The target is Artemin a from Percomorphaceae, possibly a single domain of it: PKRPKGSASCRVEKRQTRVRELGLGYDSDEIVLFKYCVGSCRPARRNYDLALGALAARGAISARKVSGRPCCRPTRYETVSFMDARAMWQTIRWLSAADCGCVG

The starting binder is a nanobody, numbered sequentially along its chain: QVKLEESGGGLVQAGRSLRLSCAASEHTFSRYHMGWFRQAPGKERESVAVIKYDGSLTSYADSVKGRFTISRDNAKKTLYLQMNSLKPEDTAVYYCAAKELYSSGKISWGQGTQVTVSS

Backbone model:
């Protein structure tokens, strides 16, 4: 069976936003396309994850304290450029997510 | 993706003038902020002059203020750089650059045109 694209739990989404609203201290009302990661990740099944689960189930470690899932995060970033209020071209590296994936 | 083609470069004596042009392929040229950048051998590309999509605001690097003038003709989809009182330090490859409004903010670059100023 095919997996619909909309059922993927970790993906890139896009939003037009004013640069001023990014909270990075730039004086610009220019609208840019901000790309970010949404969704969640399935539990990993590596030996680490299996052992962690077994030890937590026995009470040997606190299940409440562990982080047992990969996180949906950028796997690549891209630069965003814009014009500030003084007509200076500004560049912010590592701002937008170019790709998203499950990390961890 | 807008395609940009620079022209007007060449060899010129110090103190003389050149005018660079950049033709754009995009029908919605008026949706682009435009700029001229330059890169000398062994140096990083630097901003020379920038002009807002509607022409209402410009800025210049300190090293070219009073000598260079950026302008645009949205009907002709063309960006210009008038370079007066040229100095040997202005020698570089000059690039046309464009940034579309309401986009990811990626800059589109031309292939560049060489300007060489001899003393």
């Amino acid at each position: 069976p095919k997996r619909p694209k909309g059922s993927a739990s970790c993906r890139v989404e896009k939003r037009q936003t004013r640069v001023r609203e990014l909270g990075l201290g730039y004086d610009s009302d220019e609208i840019v396309l901000f790309k970010y990661c949404v969704g969640s990740c399935r539990p990993a099944r590596r030996n680490y994850d299996l052992a962690l689960g077994a030890l937590a189930a026995r009470g040997a470690i606190s299940a409440r304290k562990v982080s047992g899932r990969p996180c949906c995060r950028p796997t690549r970033y891209e630069t965003v450029s814009f014009m500030d209020a003084r007509a200076m071209w500004q560049t912010i590296r590592w701002l937008s997510a170019a790709d998203c994936g499950c990390v961890g | 993706q807008v395609k940009l083609e620079e022209s007007g470069g060449g060899l010129v004596q110090a103190g003389r003038s050149l005018r660079l042009s950049c033709a754009a392929s995009e029908h919605t040229f008026s949706r682009y902020h435009m700029g001229w950048f330059r890169q000398a051998p062994g140096k990083e590309r630097e901003s020379v002059a920038v002009i807002k999509y509607d022409g209402s605001l410009t800025s210049y690097a300190d090293s070219v203020k009073g000598r260079f003038t950026i302008s645009r003709d949205n009907a002709k989809k063309t960006l210009y750089l008038q370079m007066n009182s040229l100095k040997p330090e202005d020698t570089a490859v000059y690039y046309c650059a464009a940034k579309e409004l309401y986009s990811s903010g990626k800059i589109s670059w031309g292939q560049g045109t060489q300007v060489t100023v001899s003393s």

All structures and changes in binding described here were computed, and none was measured.

Trial 1 made Gly35Asn + Ser59Ile + Tyr102Phe in the binder. Gly35 grazed target Trp89, Ser59 hydrogen-bonded to the backbone of target Ala87, and Tyr102 lay against target Ile31, backbone bonded to backbone. Predicted binding deteriorated, and the starting design remained the running best. The variant could not be placed reliably on the target. Isoleucine lacks serine's hydroxyl, but any of the three changes could have been responsible.

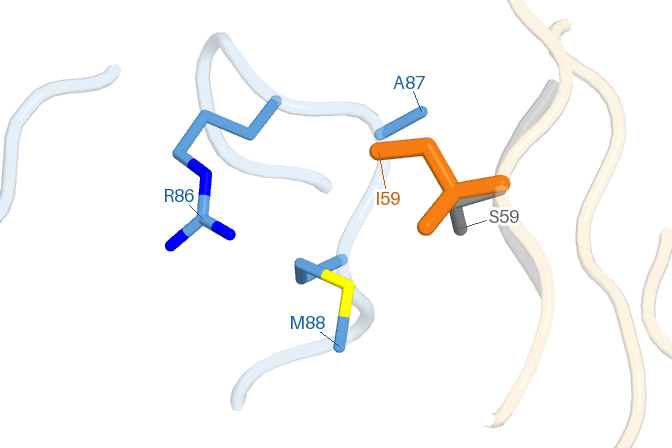
Ser59Ile is overlaid on the earlier pose near target Arg86, Ala87 and Met88, with the old side chain gray, the new one orange and the target blue. Here and below, any dashes link polar atoms that lie close in one sampled model; a bond that most other predictions lack is treated as absent in the text.

Trial 2 tried His33Ser + Val50Ser + Ser103Thr. His33 in CDR1 hydrogen-bonded to target Glu30 and touched Met83, Val50 in CDR2 rested against target Met83 and Trp89, and Ser103 in CDR3 shared a backbone hydrogen bond with target Leu33. The modelled complex became more stable, making this the running best. Ser33 kept histidine's contacts, Ser50 hydrogen-bonded to target Trp89, and Thr103 only brushed the target. Binder Lys52 and Lys99 gained bonds to the target backbone, while Ser59 lost one. Smaller side chains may have let the binder settle better around target Met83, although no change was isolated.

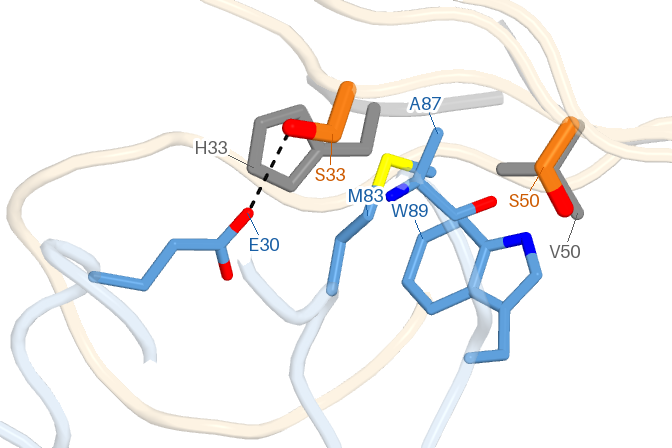
His33Ser + Val50Ser is shown with target Glu30, Met83, Ala87 and Trp89.

Trial 3 introduced Ser33Pro + Leu57Phe + Thr103Ile. Ser33 bonded to target Glu30, Leu57 leaned on target Arg86 and Ala87, and Thr103 skimmed target Ile31 to Leu33. Against the running best, predicted affinity fell sharply, and the changes were dropped. No dependable pose emerged. Proline cannot donate a hydrogen bond and constrains the backbone, making it one plausible cause.

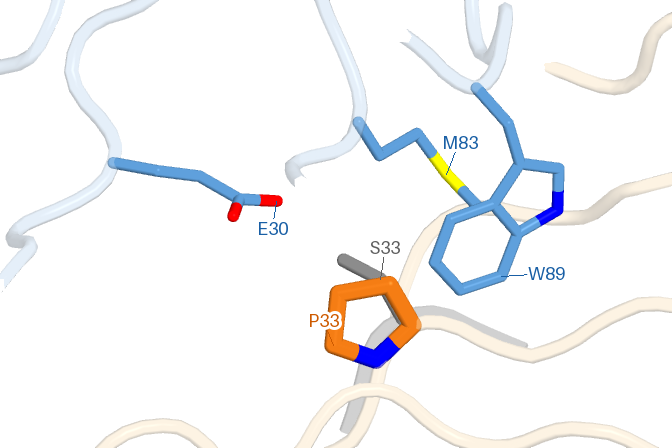
Ser33Pro is shown with target Glu30, Met83 and Trp89.

Trial 4 combined Ser50Thr + Ile51Thr + Leu101Phe. Ser50 contacted target Met83 and Trp89, Ile51 grazed Met83, and Leu101 touched target Glu30 and bonded through its backbone to Ile31. The variant was predicted to bind much less tightly and was set aside. Its placement was uncertain. Threonine keeps the hydroxyl but branches next to the backbone, which may have crowded position 50; the other changes could also have contributed.

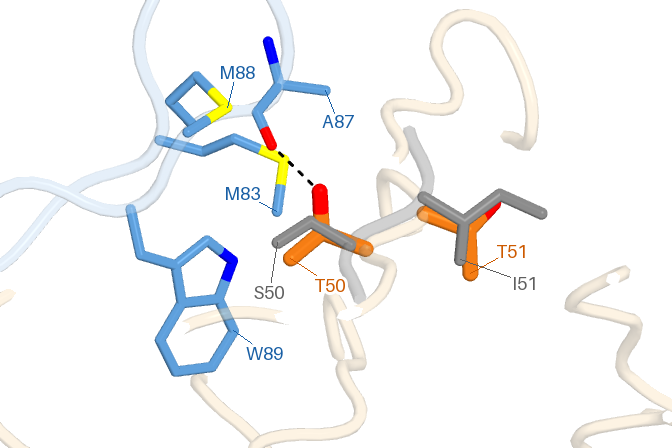
Ser50Thr + Ile51Thr is shown with target Met83, Ala87, Met88 and Trp89.

Trial 5 made Ile51Val + Lys52Tyr + Ile107Leu. Ile51 was marginal to the interface, Lys52 touched target Met83 and Ala87 and bonded to the Asp84 backbone, and Ile107 lay against target Ser81 and Trp89. Here, computed binding deteriorated, so the running best stood. The new residues kept those contacts, but hydrogen bonds from binder Ser33 to target Glu30 and binder Leu101 to target Ile31 disappeared. The cost may have come from a shift that loosened neighboring loops.

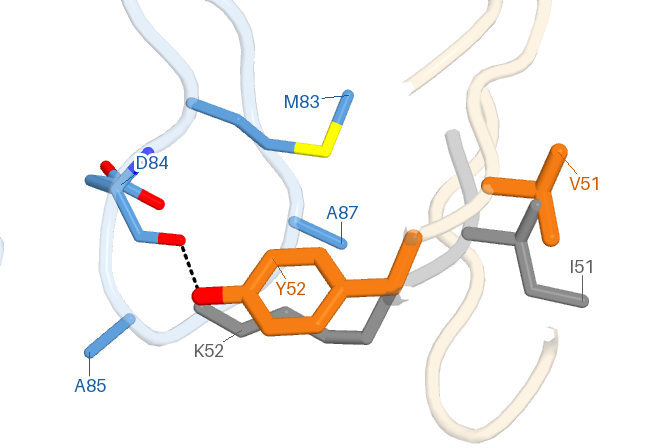
Lys52Tyr + Ile51Val is shown with target Met83, Asp84, Ala85 and Ala87.

Trial 6 tested Lys106Gly alone, at a CDR3 residue with no lasting target contact. Predicted binding improved, and the change joined the running best. Gly106 only skimmed target Thr79 and Ser81, but its surroundings rearranged. Binder Lys52 took over the salt bridge to target Glu30 from Lys99, which bonded to the target Ser81 backbone, and binder Tyr102 reached target Gln16. The bonds from Ser50 to target Trp89 and Lys52 to target Asp84 were lost. Glycine's small size and backbone freedom probably let the loop fit the target more closely.

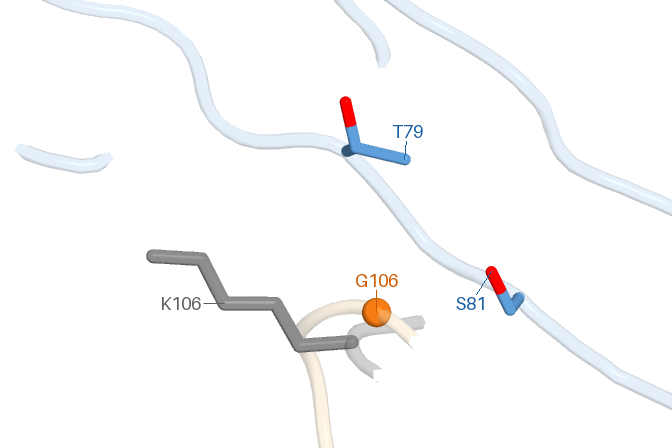
Lys106Gly is shown beside target Thr79 and Ser81, with the old binder laid onto the new pose.

Trial 7 tried Met34Phe + Thr103Trp + Ile107Ser. Met34 grazed target Met83 and Trp89, Thr103 now shared a backbone bond with target Leu33, and Ile107 rested on target Trp89. The modelled complex became far less stable, and nothing was kept. No trustworthy arrangement was found. Tryptophan may have crowded the backbone pairing, or serine may have left the target's aromatic ring poorly covered.

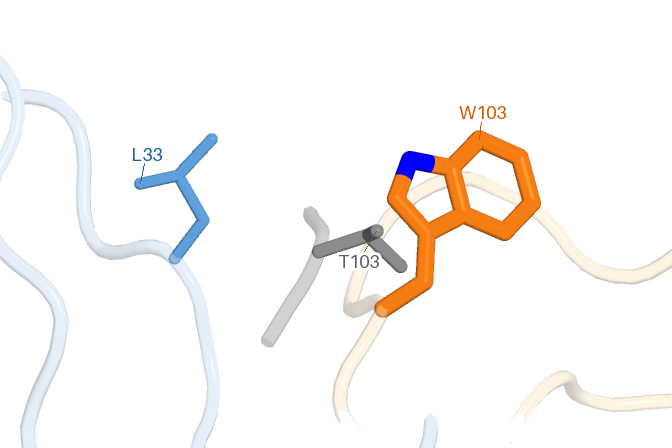
Thr103Trp is shown with target Leu33.

Trial 8 introduced Gly35Glu + Thr103Ile + Ile107Val. Gly35 and Ile107 both bordered target Trp89, while Thr103 paired with target Leu33. These changes greatly lowered predicted affinity and were discarded. The binder had no well-defined position. Glutamate would put bulk and charge beside a largely nonpolar ring, a possible penalty that could not be separated from the other two changes.

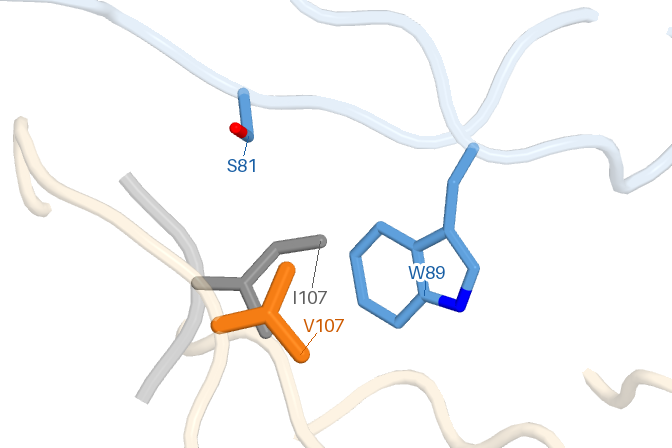
Ile107Val is shown with target Ser81 and Trp89.

Trial 9 combined Leu57Ile + Ala98Leu + Ile107Val. Leu57 contacted target Arg86 and Ala87, Ala98 grazed target Trp89, and Ile107 lay against that ring. The variant was expected to bind much less tightly, leaving the running best unchanged. Ile57 and Val107 kept their partners, while Leu98 had none. Binder Ser50 and Lys52 gained contacts, but Ser33 and Leu101 lost target Glu30, and Lys99 lost its bond to target Ser81. The added bulk at 98 may have displaced CDR3, though this was not tested alone.

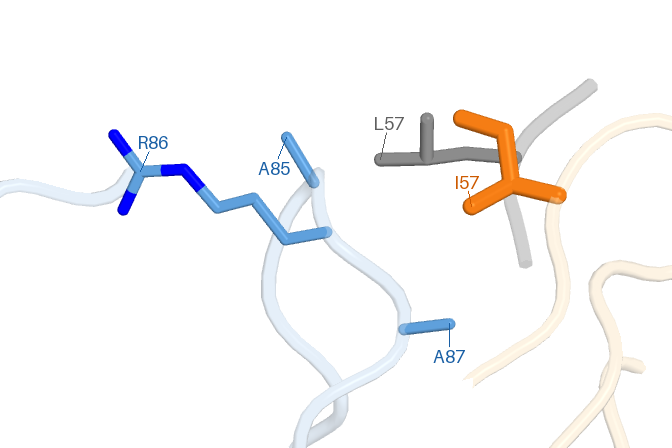
Leu57Ile is shown with target Ala85, Arg86 and Ala87.

Trial 10 made only Leu101Ile, where leucine rested against target Glu30. Computed binding deteriorated, and leucine stayed. Ile101 hardly reached Glu30, and despite new bonds elsewhere, the links from binder Lys52 to target Glu30 and binder Lys99 to target Ser81 broke. In this version of the loop, moving the branch nearer the backbone apparently disturbed the fit.

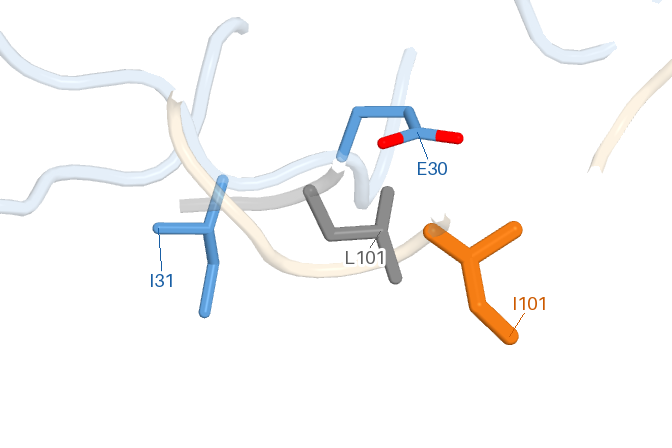
Leu101Ile is shown with target Glu30 and Ile31.

Trial 11 tested Ser50Arg. Ser50 touched target Met83 and by now hydrogen-bonded to the target Ala87 backbone. Predicted binding remained comparable, so serine was retained. Arginine kept both interactions and spread across target Ala87, Met88 and Trp89, while binder Ser59 regained its bond to Ala87. The position evidently had room for a long, flexible side chain, but the cost of immobilizing it and shielding its charge may have offset the extra contact.

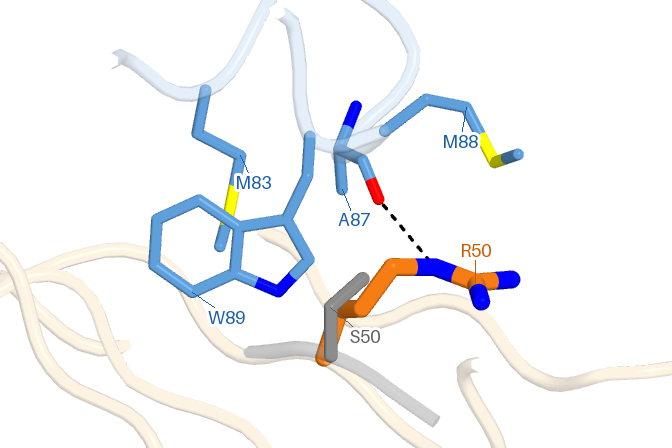
Ser50Arg is shown with target Met83, Ala87, Met88 and Trp89.

Trial 12 tried Ser104Gly. This CDR3 serine lay against target Leu33 and hydrogen-bonded to target Glu78 and Ser96. The modelled complex became less stable, and the change was rejected. Glycine made only glancing contacts, and neighboring Gly105 lost its backbone bond to target Thr79. The serine hydroxyl probably anchored this stretch of the loop.

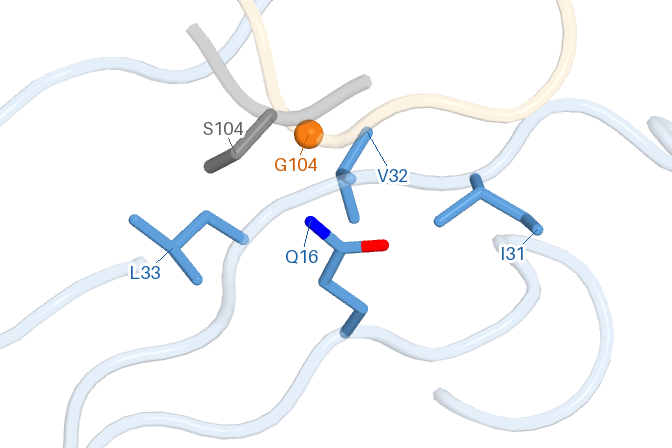
Ser104Gly is shown with target Gln16, Ile31, Val32 and Leu33, with the old binder laid onto the new pose.

Trial 13 made Gly106Arg, where glycine skimmed target Thr79 and Ser81. This lowered predicted affinity, so glycine stayed. Arginine only grazed target Glu78, forming no salt bridge. The bridge to target Glu30 passed from binder Lys52 back to Lys99, which lost its bond to target Ser81. This partial reversal of trial 6 suggested that a long side chain here hindered the loop's preferred shape.

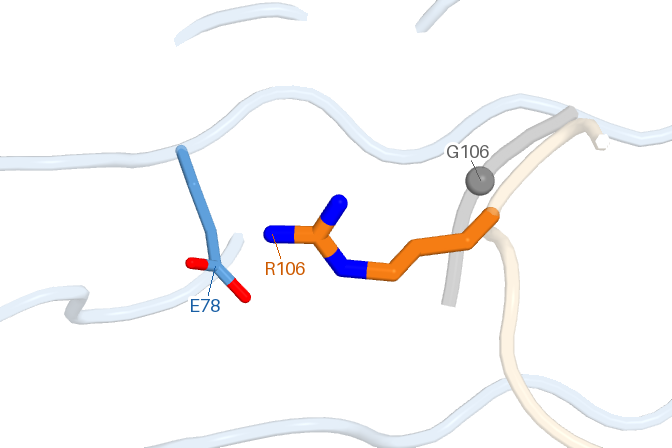
Gly106Arg is shown near target Glu78, with the old binder laid onto the new pose.

Trial 14 tested Ser50Val, returning the starting residue to the site beside target Met83 and Ala87. The variant was predicted to bind far less tightly and was dropped. It yielded no reliable pose. Since arginine had been tolerated, size alone was an unlikely explanation. Valine's side chain cannot hydrogen-bond and, like threonine's, branches near the backbone. The starting design had accommodated it, so the penalty probably depended on the surrounding changes.

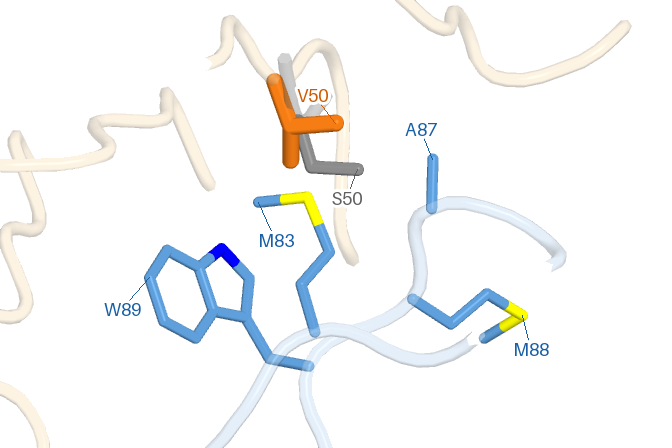
Ser50Val is shown with target Met83, Ala87, Met88 and Trp89.

Trial 15 combined Thr58His + Leu101Ile + Tyr102Gly. Thr58 grazed target Arg86 and Ala87, Leu101 touched target Glu30, and Tyr102 lay against target Gln16 and Ile31, with a backbone bond to the latter. Here, predicted binding improved, and all three entered the running best. His58 remained peripheral, Ile101 rested against Glu30, and Gly102 kept the Ile31 bond while adding a backbone bond to Gln16. Because Leu101Ile alone had been unfavorable, its companions probably supplied the gain, perhaps with glycine freeing the loop to accommodate isoleucine.

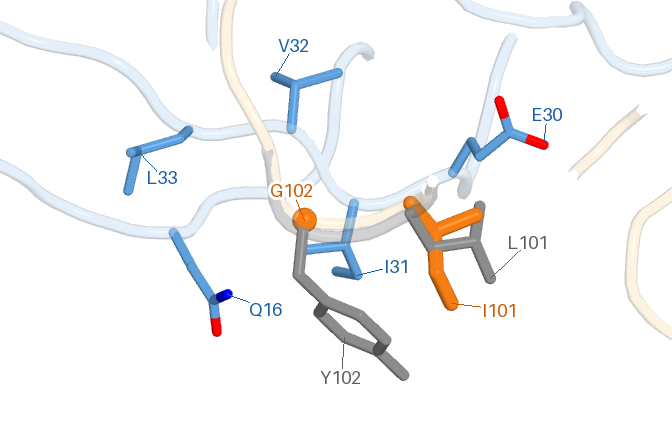
Tyr102Gly + Leu101Ile is shown with target Gln16 and Glu30 through Leu33.

Trial 16 introduced Ser33Ala + Ser50Tyr + Gly106Thr. The serines flanked target Met83 and bonded to target Glu30 and Ala87, respectively, while Gly106 skimmed target Thr79 and Ser81. Predicted binding deteriorated greatly, and the changes were discarded. No credible placement emerged. A missing hydroxyl at 33, a rigid ring at 50 or reduced flexibility at 106 could each have contributed.

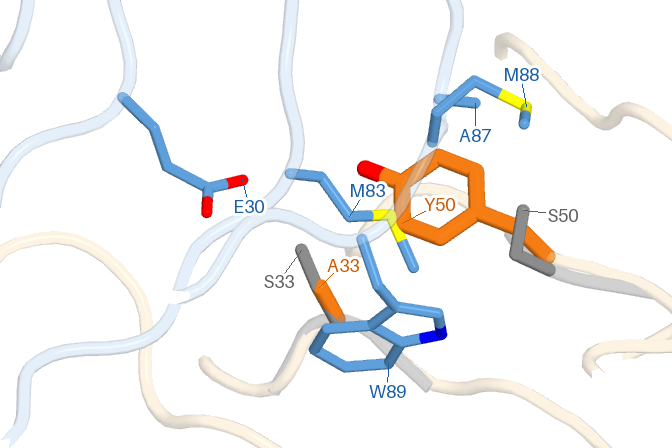
Ser50Tyr + Ser33Ala is overlaid on the earlier pose near target Glu30, Met83, Ala87, Met88 and Trp89.

Trial 17 tried Ser33Tyr + Lys99Asn + Ser104Thr. Ser33 bonded to target Glu30, Lys99 lay against target Trp89 and bonded to the Ser81 backbone, and Ser104 bonded to target Glu78 and Ser96. The modelled complex became much less stable, so the running best held. The pose was unresolved. Asparagine may have been too short to replace lysine, and the other two residues too bulky for their sites.

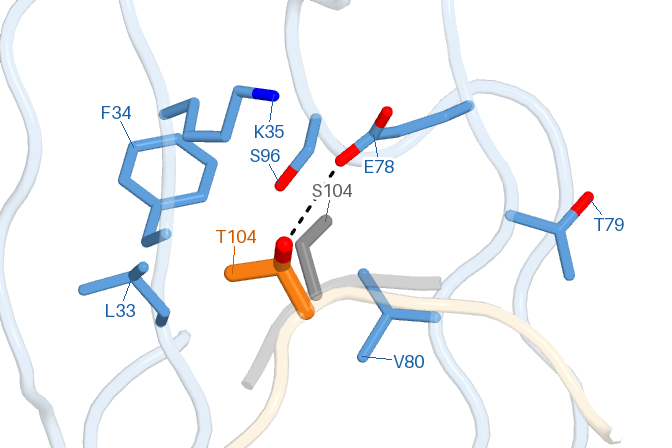
Ser104Thr is shown with target Leu33 through Lys35, Glu78 through Val80, and Ser96.

Trial 18 made Ser33Arg + Ile51Val + Ser104Ala. Ser33 contacted target Glu30 and Met83, Ile51 grazed Met83, and Ser104 bonded to target Glu78 and Ser96. Predicted affinity dropped far below the running best, and none was kept. Val51 remained marginal. Arg33 formed a salt bridge with target Glu30, but binder Lys52 lost its own, and Ala104 touched target Gln16, Val32 and Leu33 without serine's hydrogen bonds. New salt bridges, including one from binder Glu44 to target Arg93, apparently could not compensate.

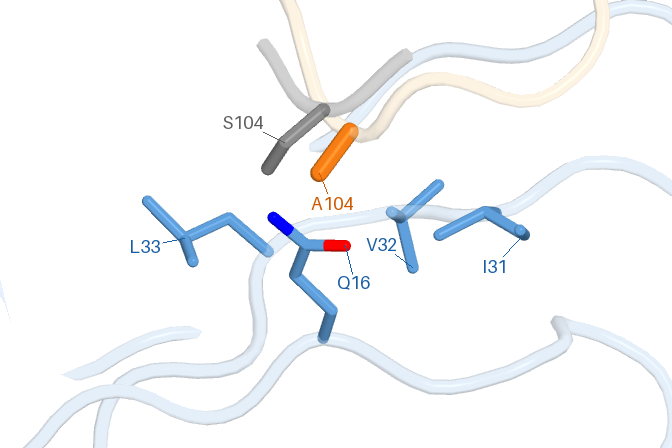
Ser104Ala is shown with target Gln16, Ile31, Val32 and Leu33, with the old binder laid onto the new pose.

Trial 19 combined Ser33Phe + Tyr53Ile + Ser104Leu. Ser33 bonded to target Glu30, Tyr53 brushed it, and Ser104 bonded to target Glu78 and Ser96. The variant was expected to bind much less tightly and was not adopted. Its position could not be established. Replacing two hydrogen-bonding serines with large nonpolar residues probably left their polar partners unsatisfied.

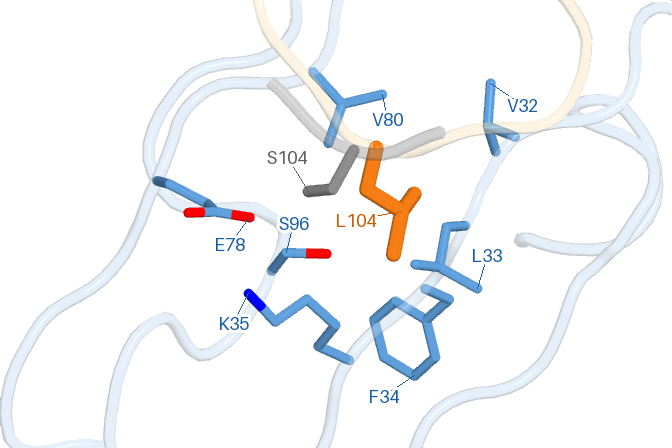
Ser104Leu is overlaid on the earlier pose near target Val32 through Lys35, Glu78, Val80 and Ser96.

The best design overall came from trial 15 and carried His33Ser + Val50Ser + Thr58His + Leu101Ile + Tyr102Gly + Ser103Thr + Lys106Gly. It was predicted to bind far better than the start, with moderate confidence in the modelled interface.

Its sequence was: QVKLEESGGGLVQAGRSLRLSCAASEHTFSRYSMGWFRQAPGKERESVASIKYDGSLHSYADSVKGRFTISRDNAKKTLYLQMNSLKPEDTAVYYCAAKEIGTSGGISWGQGTQVTVSS

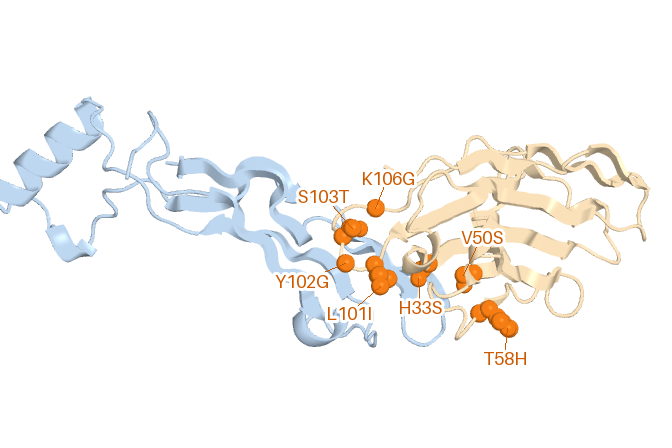
The final complex shows the target in pale blue, the binder in pale orange and the side chains that differ from the start as orange spheres.

For this target, the predictions favored a CDR3 whose backbone could pair with the target, joining binder positions 102, 103 and 105 to target Ile31, Leu33, and Thr79 and Ser81, respectively. Glycine suited 106, where long basic residues fared worse, and belonged to a favorable combination at 102. Position 104 called for serine, with its hydroxyl reaching target Glu78 and Ser96.

Around target Glu30 and Met83, the favored design placed a small hydrogen-bond donor at binder position 33, lysine at 52 and an aliphatic residue at 101. Position 50 accepted serine or arginine, both able to bond to the target Ala87 backbone, with binder Leu57 and Ser59 alongside. Binder Phe37, Ile107 and the long chain of Lys99 covered target Trp89.

The predictions argued most directly against valine at 50, a long side chain at 106 and loss of the hydroxyl at 104. Bulky replacements at 33 and 103 and larger residues at 35 also fared poorly, but were only tested alongside other changes.